Mutating a minibinder against LptC

The target is the LPS export ABC transporter periplasmic protein LptC from Bacteroidales, possibly a single domain of it.

Target sequence: MHRYIKEISKQLTTAFLVVVLLVTLSCSKDEKEKIDAVEDRQALPGLSVTKITTVISDSGITRYRIATDKMDVFDKANEPYWDFPKGIYFERFAENLAVDANFRSNKARYYERKKLWEFQGKVKAINLEGDMFETDLLYWDEANGRIYSDKFIRITEERGIYTGVGFESDETMTRWHIKQLEADVYYKEEEE

Starting minibinder: MDVKITIEREGNIVEITIEKDGRSLTILQEWTEVENRDEDITVEEALARPLLILFPDEVLKFLQ

Predicted complex (target, then binder):
């Protein structure tokens, strides 16, 4: 059993962050050669992991589950990235353990230096308000707190269905707009 | 003194526990196979990096 007992201090918090940051700082060796650019096109992943499940719990209560069938790490590429060729699945749980948000895509990629997620293929998200977002391409720019797409998107919410090209939102997908709205269909509240 | 972090690995399971003020945040990761061609990165590091980006608010809220 390996346990690391750490108390809150800059040194202990720094030790945890240093483990994570050492991986990051190791990748920041600077652009040294054009040879790296050529090798990126033919390089194998440095690390491949299969059938990953991550469960995050708060005081014994499950809050998140993330699953992917394959992760390939290209940490020596010109722009280091994590590739998820079998996609990614994400669930968030309410306090009563009902799933209250989820996300899936057929493929995903994480660009480490940009702190940018790219999701491709039958992307589907359901936010905490139950709104559904469907597109073929979605970006999550964590550094700027934005989720966006330049592709067609369909949004289904309580009052209607909206479609169009181009999408921007905050990270919760509760404040959003479609750049080129093409259609909207409002549900009739009552019908005779 | 306010935050305690423990990391336990048994085979293909890793558990990270962050404790603060009687609450705990647990990150449990499990996988089946790993192929490592690069001595500069471990599976623990590779799994942790995307998590910091995906869930920064949850970790930050917990650490305050």
């Amino acid at each position: 059993m390996h346990r690391y007992i750490k108390e809150i201090s800059k040194q202990l918090t720094t030790a945890f962050l240093v483990v994570v940051l050492l991986v990051t700082l190791s990748c920041s060796k600077d652009e040294k050669e054009k040879i790296d650019a050529v090798e990126d096109r033919q390089a194998l992943p440095g690390l491949s992991v299969t059938k990953i499940t991550t469960v995050i719990s708060d005081s014994g209560i499950t809050r998140y589950r993330i699953a992917t069938d394959k992760m390939d790490v290209f940490d020596k590429a010109n722009e280091p990235y994590w590739d998820f060729p079998k996609g990614i699945y994400f669930e968030r749980f309410a306090e009563n353990l009902a799933v209250d948000a989820n996300f899936r895509s057929n493929k995903a990629r994480y660009y480490e230096r940009k702190k940018l997620w790219e999701f491709q293929g039958k992307v589907k998200a359901i936010n905490l308000e139950g709104d559904m977002f469907e597109t073929d391409l979605l970006y999550w720019d964590e550094a700027n707190g934005r989720i966006y797409s330049d592709k067609f998107i369909r949004i289904t919410e309580e009052r209607g269905i909206y479609t169009g090209v181009g999408f921007e939102s905050d990270e919760t997908m509760t404040r959003w707009h479609i750049k080129q709205l093409e259609a909207d269909v409002y549900y009739k509240e009552e019908e005779e | 003194m306010d935050v305690k972090i423990t990391i336990e690995r048994e085979g293909n399971i890793v558990e990270i526990t962050i404790e603060k003020d009687g609450r705990s945040l647990t990150i449990l990761q499990e996988w089946t196979e790993v192929e490592n061609r690069d001595e500069d990165i471990t599976v623990e590091e590779a799994l942790a990096r995307p998590l910091l980006i995906l869930f920064p608010d949850e970790v930050l809220k917990f650490l305050q």

All structures and binding outcomes here are predictions from modeled complexes, not measurements.

What does E8L + R23Q + L52I do to the starting design? Binder Glu8, in strand 1, has no lasting target contact, Arg23 in strand 3 grazes target Ser59, and Leu52 in the helix rests against target Val20.

Prediction: The design ranks level with the start, which remains the parent sequence. Ile52 loses Val20, while binder Leu60 picks up target Leu12. Leu8 and Gln23 behave like their predecessors.

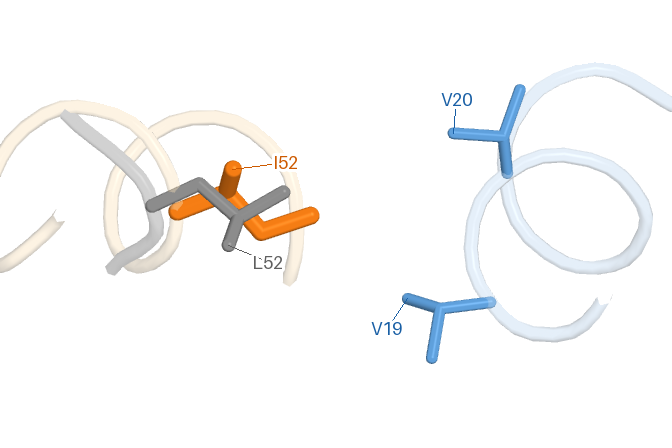
L52I near target Val19 and Val20, with the old side chain gray, the new one orange and target residues blue. These views use one predicted model apiece and draw its polar contacts as dashes; the description keeps to bonds found in a majority of the models.

What happens with D57K, given that Asp57 in the binder's helix lies near a like charge, target Glu171?

Prediction: Predicted affinity holds steady, and the mutation is not kept. Lys57 forms a salt bridge with Glu171, but exposed charge pairs often gain little over contact with water, which may apply here.

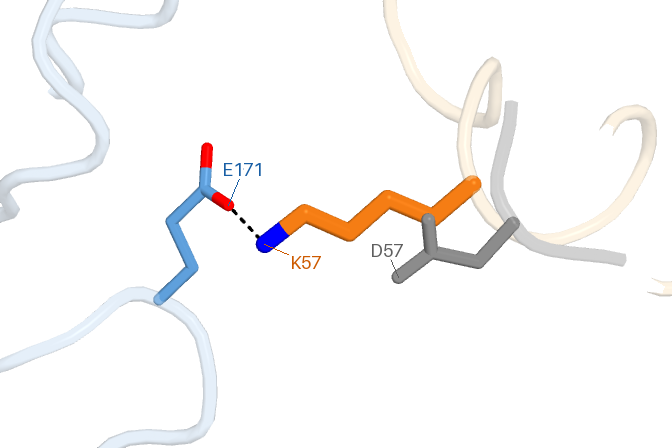
D57K with target Glu171.

How does E33I fare? Binder Glu33, in strand 4, hydrogen-bonds to target Thr50, including a bond between backbones.

Prediction: It scores alongside the parent sequence and is set aside. Ile33 retains the backbone pairing. The binder moves, and its Thr32 loses a hydrogen bond to Thr50 while its Arg37 gains one to target Ser48, so the changes may cancel.

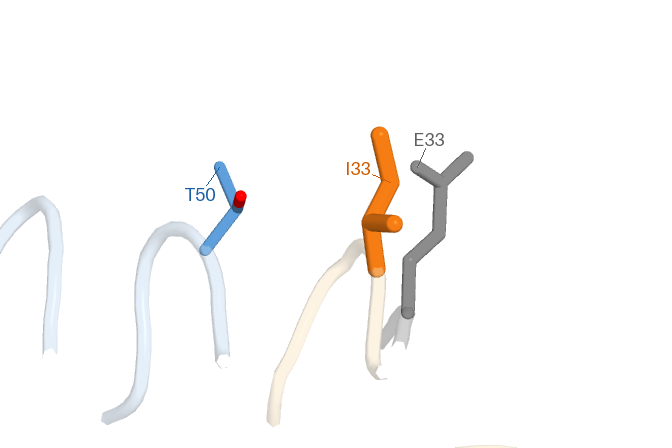
E33I with target Thr50.

What comes of I7V + L52Y + I53M? Binder Ile7 in strand 1 makes no regular target contact. In the helix, Leu52 meets target Val20, and Ile53 meets target Tyr110, Lys115 and Glu142.

Prediction: The ranking is unchanged, as is the parent sequence. Met53 reaches the same partners as isoleucine, while Val7 and Tyr52 have none. Losing Val20 again without penalty suggests that this contact matters little.

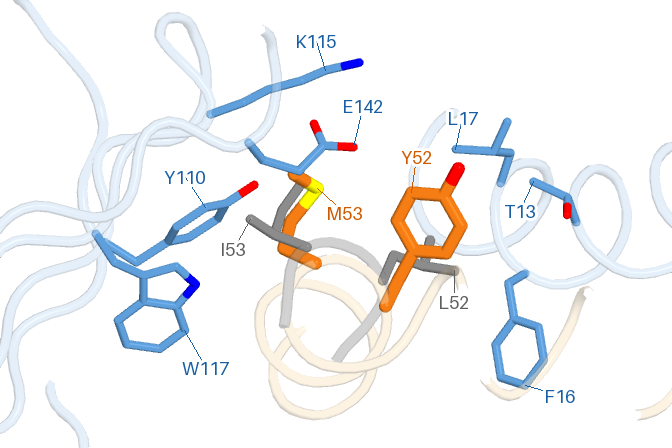
I53M and L52Y among target residues including Phe16, Tyr110, Lys115 and Glu142.

What is the effect of T26I, where binder strand 3 pairs with the backbone of target Ser57?

Prediction: The design ties with the parent sequence and is not adopted. Ile26 makes the same backbone bond, probably because either β-branched residue suits a strand.

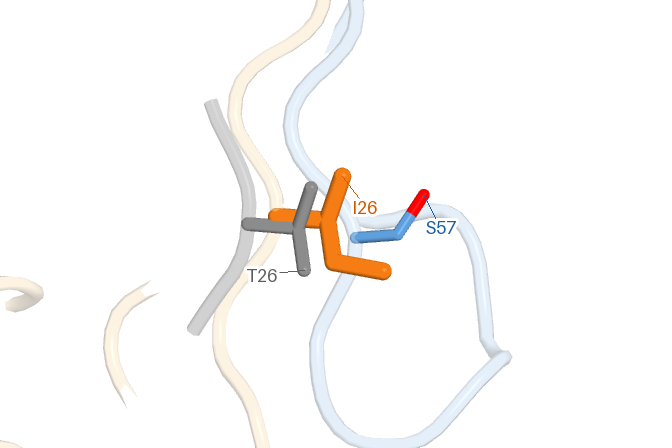
T26I with target Ser57.

How does the complex respond to W31A + V34N + V43W? Binder Trp31, in the loop between strands 3 and 4, lies against target Val49 and Ile52. Val34 in strand 4 touches target Leu47, and Val43 in the helix touches target Val49.

Prediction: The combination is predicted to destabilize the complex greatly and is rejected. Ala31 retains only Ile52, Asn34 just brushes target Ser48 and Val49, and Trp43 finds no partner. The binder moves and loses hydrogen bonds to target Thr50. Stripping nonpolar cover from this target strand is the likely cause, though no single mutation can be blamed.

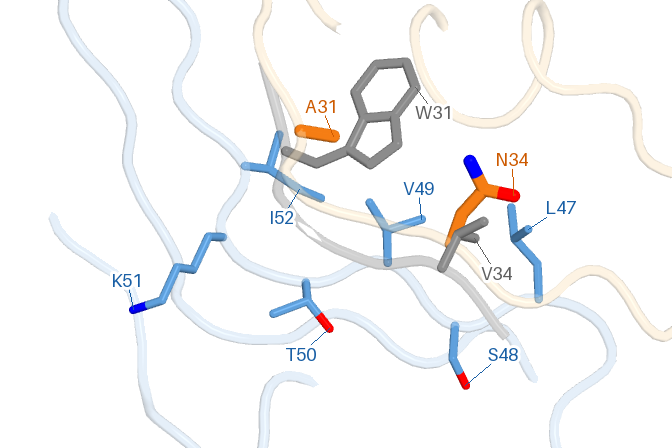
W31A and V34N along target Leu47 through Ile52.

What follows from Q29S? Binder Gln29, in strand 3, leans against target Thr54 and hydrogen-bonds to it.

Prediction: Predicted affinity rises, and this design becomes the parent sequence. Ser29 preserves the hydrogen bond and also touches target Ile52. The binder resettles, bringing its Ala46 and Leu47 against target Leu47 while giving up some hydrogen bonds to target Thr50. A shorter polar side chain may allow a closer fit while still satisfying Thr54.

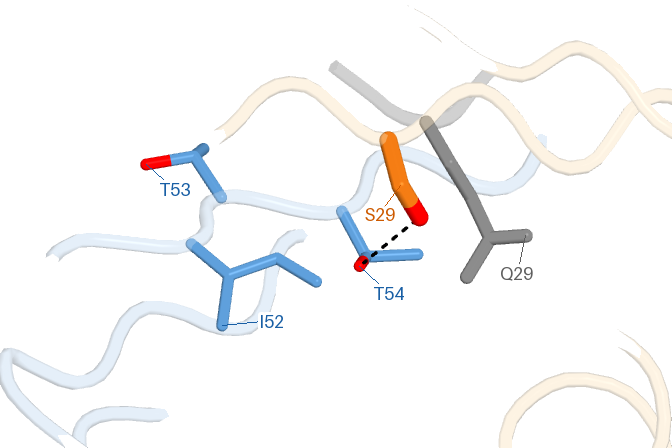
Q29S with target Ile52, Thr53 and Thr54.

What does D2P + S24T + D38I change? Binder Asp2, near the N-terminus, has no stable target partner, and Ser24 in strand 3 hydrogen-bonds to target Ser59. Binder loop residue Asp38 forms a salt bridge with target Lys76 but also lies near target Asp75.

Prediction: The design ranks no differently, so the parent sequence stands. Pro2 stays unengaged, and Thr24 keeps the Ser59 bonds. Ile38 settles against target Gly46 and Asp75, removing an attraction and a repulsion together, perhaps an even trade.

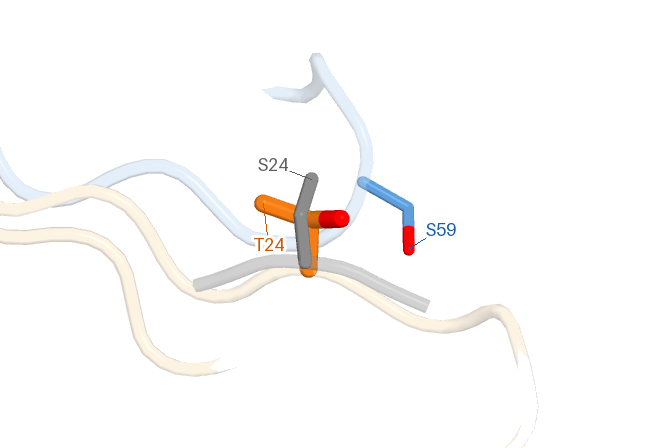
S24T with target Ser59.

Where does S24A + V34I + D40E rank? Binder Ser24 bonds to target Ser59, Val34 skims target Leu47, Ser48 and Val49, and loop residue Asp40 has no consistent target contact in this parent sequence.

Prediction: It scores on a par with the parent sequence and is dropped. Ala24 maintains the Ser59 bonds, so the serine hydroxyl appears dispensable. Ile34 sits more fully against Leu47 and Val49 without evident benefit, and Glu40 remains free.

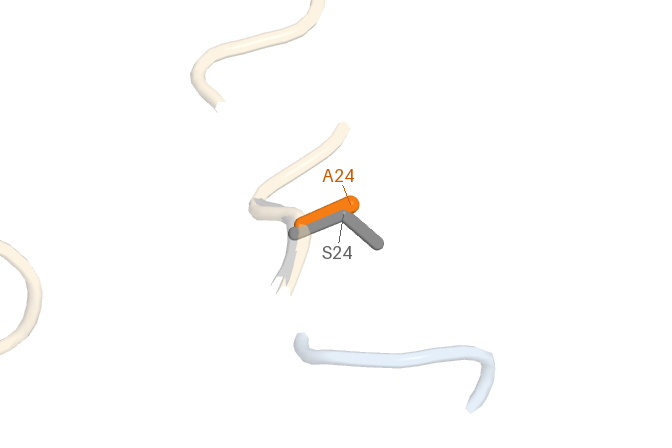
S24A, with the old binder superimposed on the new pose and no target residue near enough to draw.

What results from S29G + R37K + R49K? Binder Ser29 touches target Ile52 and bonds to Thr54. Binder loop residue Arg37 contacts and hydrogen-bonds to target Pro45 and Gly46, and Arg49 in the helix forms a salt bridge with target Glu112.

Prediction: The design is inferior by the score and is discarded. The binder shifts, Gly29 loses the Thr54 bond, Lys37 keeps only its backbone pairing with Gly46, and Lys49 exchanges Glu112 for target Trp82. Any of these losses could contribute, and lysine's charge does not preserve arginine's contacts here.

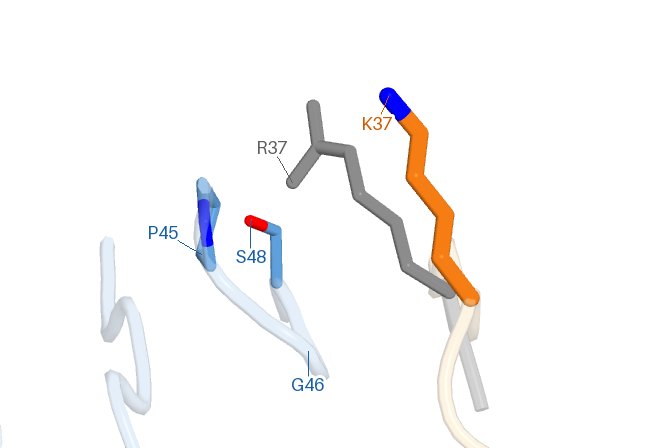
R37K with target Pro45, Gly46 and Ser48.

How does S24T + T26I + L28E compare? Binder Ser24, Thr26 and Leu28, all in strand 3, pair with the backbones of target Ser59, Ser57 and Val55, respectively.

Prediction: Predicted affinity is essentially unchanged, and the parent sequence stays. The backbone pairing survives, although Thr24 loses an additional bond to Ser59. This face of the strand seems to tolerate varied side chains.

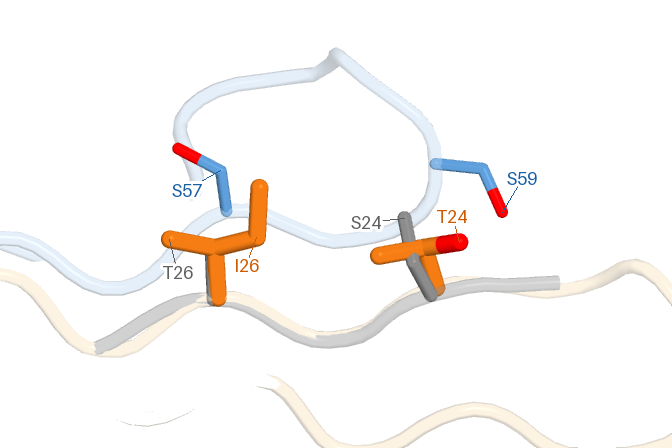
S24T and T26I with target Ser57 and Ser59.

What does E45D + L47S + L54R do in the binder's helix? Glu45 has no regular target partner, binder Leu47 touches the target's own Leu47, and Leu54 nestles among target Ile66, Trp82 and Trp117.

Prediction: The design ranks worse and is not carried forward. Asp45 remains free, Ser47 only grazes target Thr54, and Arg54 lies against target Phe90 and Trp140 as the binder shifts. Replacing leucines with polar residues probably weakens the helix's hydrophobic face, though their separate costs are unknown.

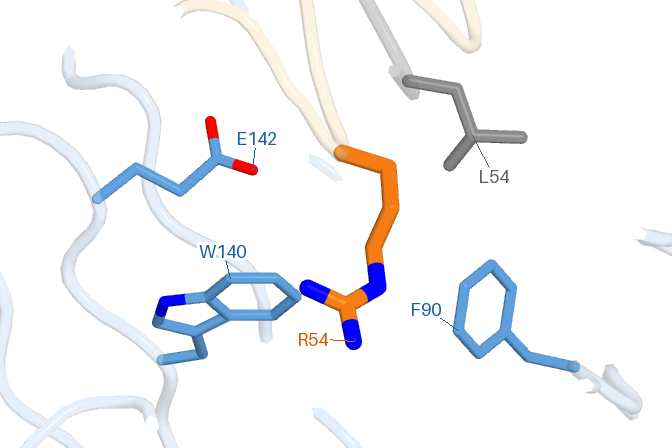
L54R with target Phe90, Trp140 and Glu142, the old binder superimposed on the new pose.

What does T26I do alone now that the binder carries Ser29? Its Thr26 still pairs with the backbone of target Ser57.

Prediction: The two designs again score alike, and threonine stays. Ile26 holds the pairing, while binder Ser24 loses a bond to target Ser59 at no apparent cost.

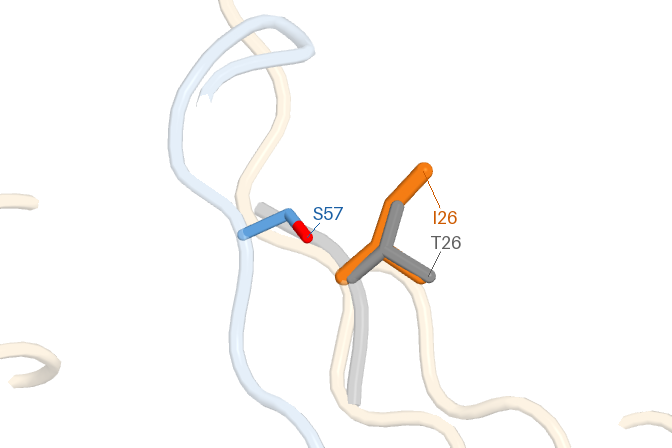
T26I beside target Ser57.

What about S29L + W31F + T32D? Binder Ser29 contacts target Ile52 and Thr54, and Trp31 covers target Val49 and Ile52. Binder Thr32, in strand 4, hydrogen-bonds to the backbone of target Thr50 and rests against Lys51.

Prediction: Predicted affinity falls, so the parent sequence is retained. Phe31 keeps tryptophan's partners, but Leu29 cannot hydrogen-bond to Thr54, and Asp32 loses a bond to Thr50 while staying paired with it. Binder Asp38 also loses its salt bridge to target Lys76. The missing hydroxyls are plausible causes, though neither is tested separately.

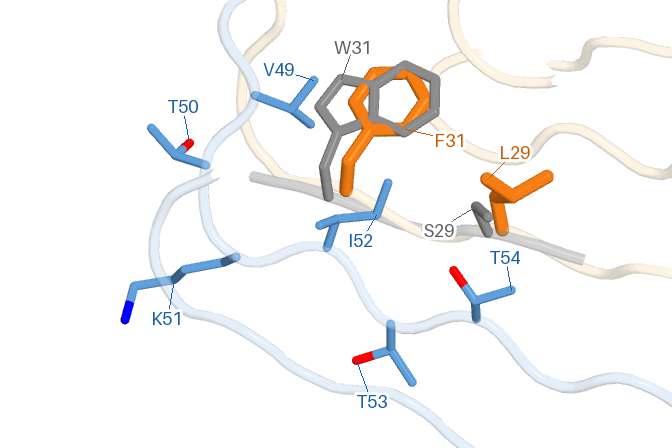
W31F and S29L along target Val49 through Thr54.

How does D38I perform on its own? Binder Asp38 is attracted to target Lys76 and repelled by target Asp75.

Prediction: It ranks even with the parent sequence and is not taken up. Ile38 again touches target Gly46 and Asp75, while binder Arg37 loses its close contact with target Pro45. The gains and losses seem to balance.

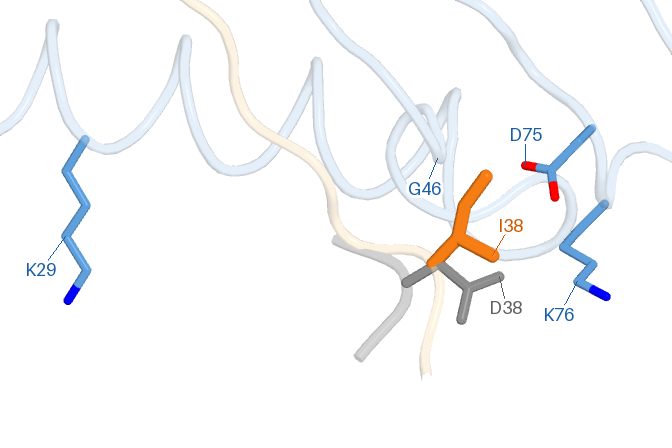
D38I with target Lys29, Gly46, Asp75 and Lys76.

What does D57K do in the present parent sequence, where binder Asp57 has no lasting target contact?

Prediction: Predicted affinity again stays put, and aspartate remains. Lys57 reaches target Glu171 as before, reinforcing the impression that this salt bridge adds little.

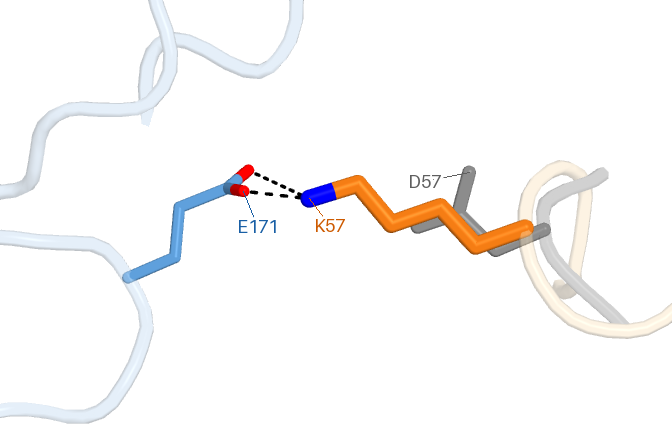
D57K beside target Glu171.

What is the outcome of L28Q + D38I + P56E? Binder Leu28 pairs with the backbone of target Val55, Asp38 sits by target Asp75 and Lys76, and Pro56 in the helix has no persistent target partner.

Prediction: The combination is predicted to stabilize the complex and becomes the parent sequence. Gln28 keeps the pairing, Ile38 meets target Gly46 and Asp75, and Glu56 forms a salt bridge with target Lys115. As the binder moves, its Arg49 reaches target Leu25 and hydrogen-bonds to Ser26, and its Ile53 meets target Leu22. Since D38I alone is neutral, P56E is a reasonable candidate, adding a charge pair and removing a proline that may distort the helix. It is never isolated, however, so the credit belongs to the combination.

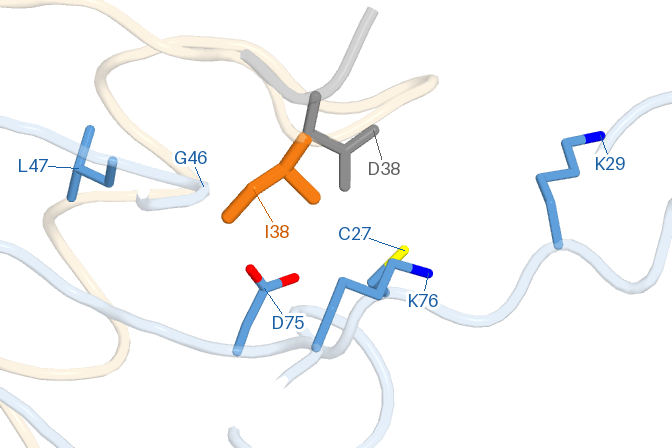
D38I with target residues including Gly46, Leu47, Asp75 and Lys76.

What happens with A46V, where Ala46 in the binder's helix touches target Leu47?

Prediction: The design scores below the parent sequence, and alanine stays. Val46 still touches Leu47, but binder Arg49 loses its hydrogen bond to target Ser26. Valine is bulkier and less suited to helices, so it may disturb the local fit.

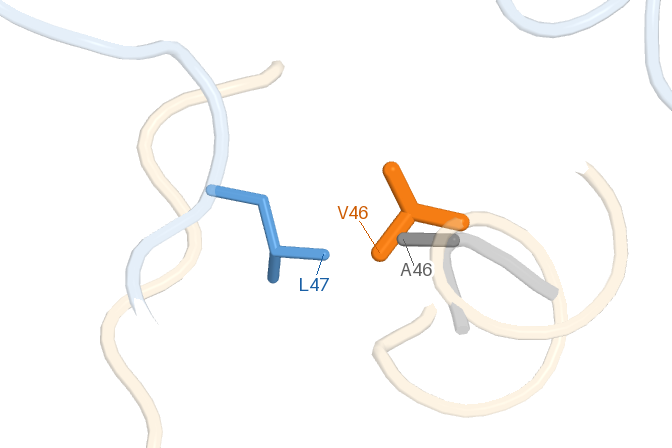
A46V with target Leu47.

The best design overall carries L28Q + Q29S + D38I + P56E. It ranks far better than the start, and its interface is predicted with confidence.

Final minibinder: MDVKITIEREGNIVEITIEKDGRSLTIQSEWTEVENRIEDITVEEALARPLLILFEDEVLKFLQ

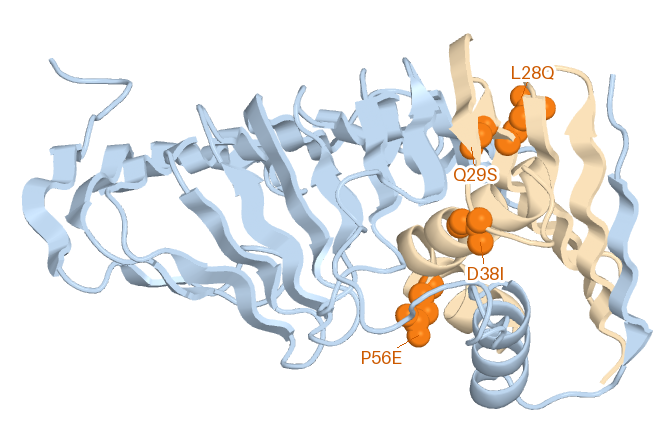
The whole final complex, with the target pale blue, the binder pale orange and side chains that differ from the start as orange spheres.

What does this target want from a binder? The predictions favor extended backbone pairing between binder residues 24 to 37 and target Gly46 through Ser59. Binder positions 24, 26, 28 and 33 tolerate substitutions that preserve this pairing. Position 29 does best with serine, small and able to bond to target Thr54, the only mutation that improves the ranking by itself. Results from combined mutations also support an aromatic residue at binder position 31 over target Val49 and Ile52, threonine at 32, nonpolar residues at 34, and arginine at 37 and 49.

In the binder's helix, the models favor alanine at 46, leucines at 47 and 54 facing hydrophobic target residues such as Leu47 and Trp82, and possibly glutamate at 56 opposite target Lys115. Binder Phe55 covers target Ile56, Tyr64 and Ile66, and binder strand 1 pairs with target Ile8 and Lys10 in the final model, though the importance of these contacts is untested.

The predictions argue against stripping nonpolar cover from target Leu47, Val49 and Ile52, making the helix's hydrophobic face polar, giving up the Thr54 hydrogen bond, or placing valine at binder position 46. A new salt bridge alone, such as binder Lys57 with target Glu171, need not raise predicted affinity.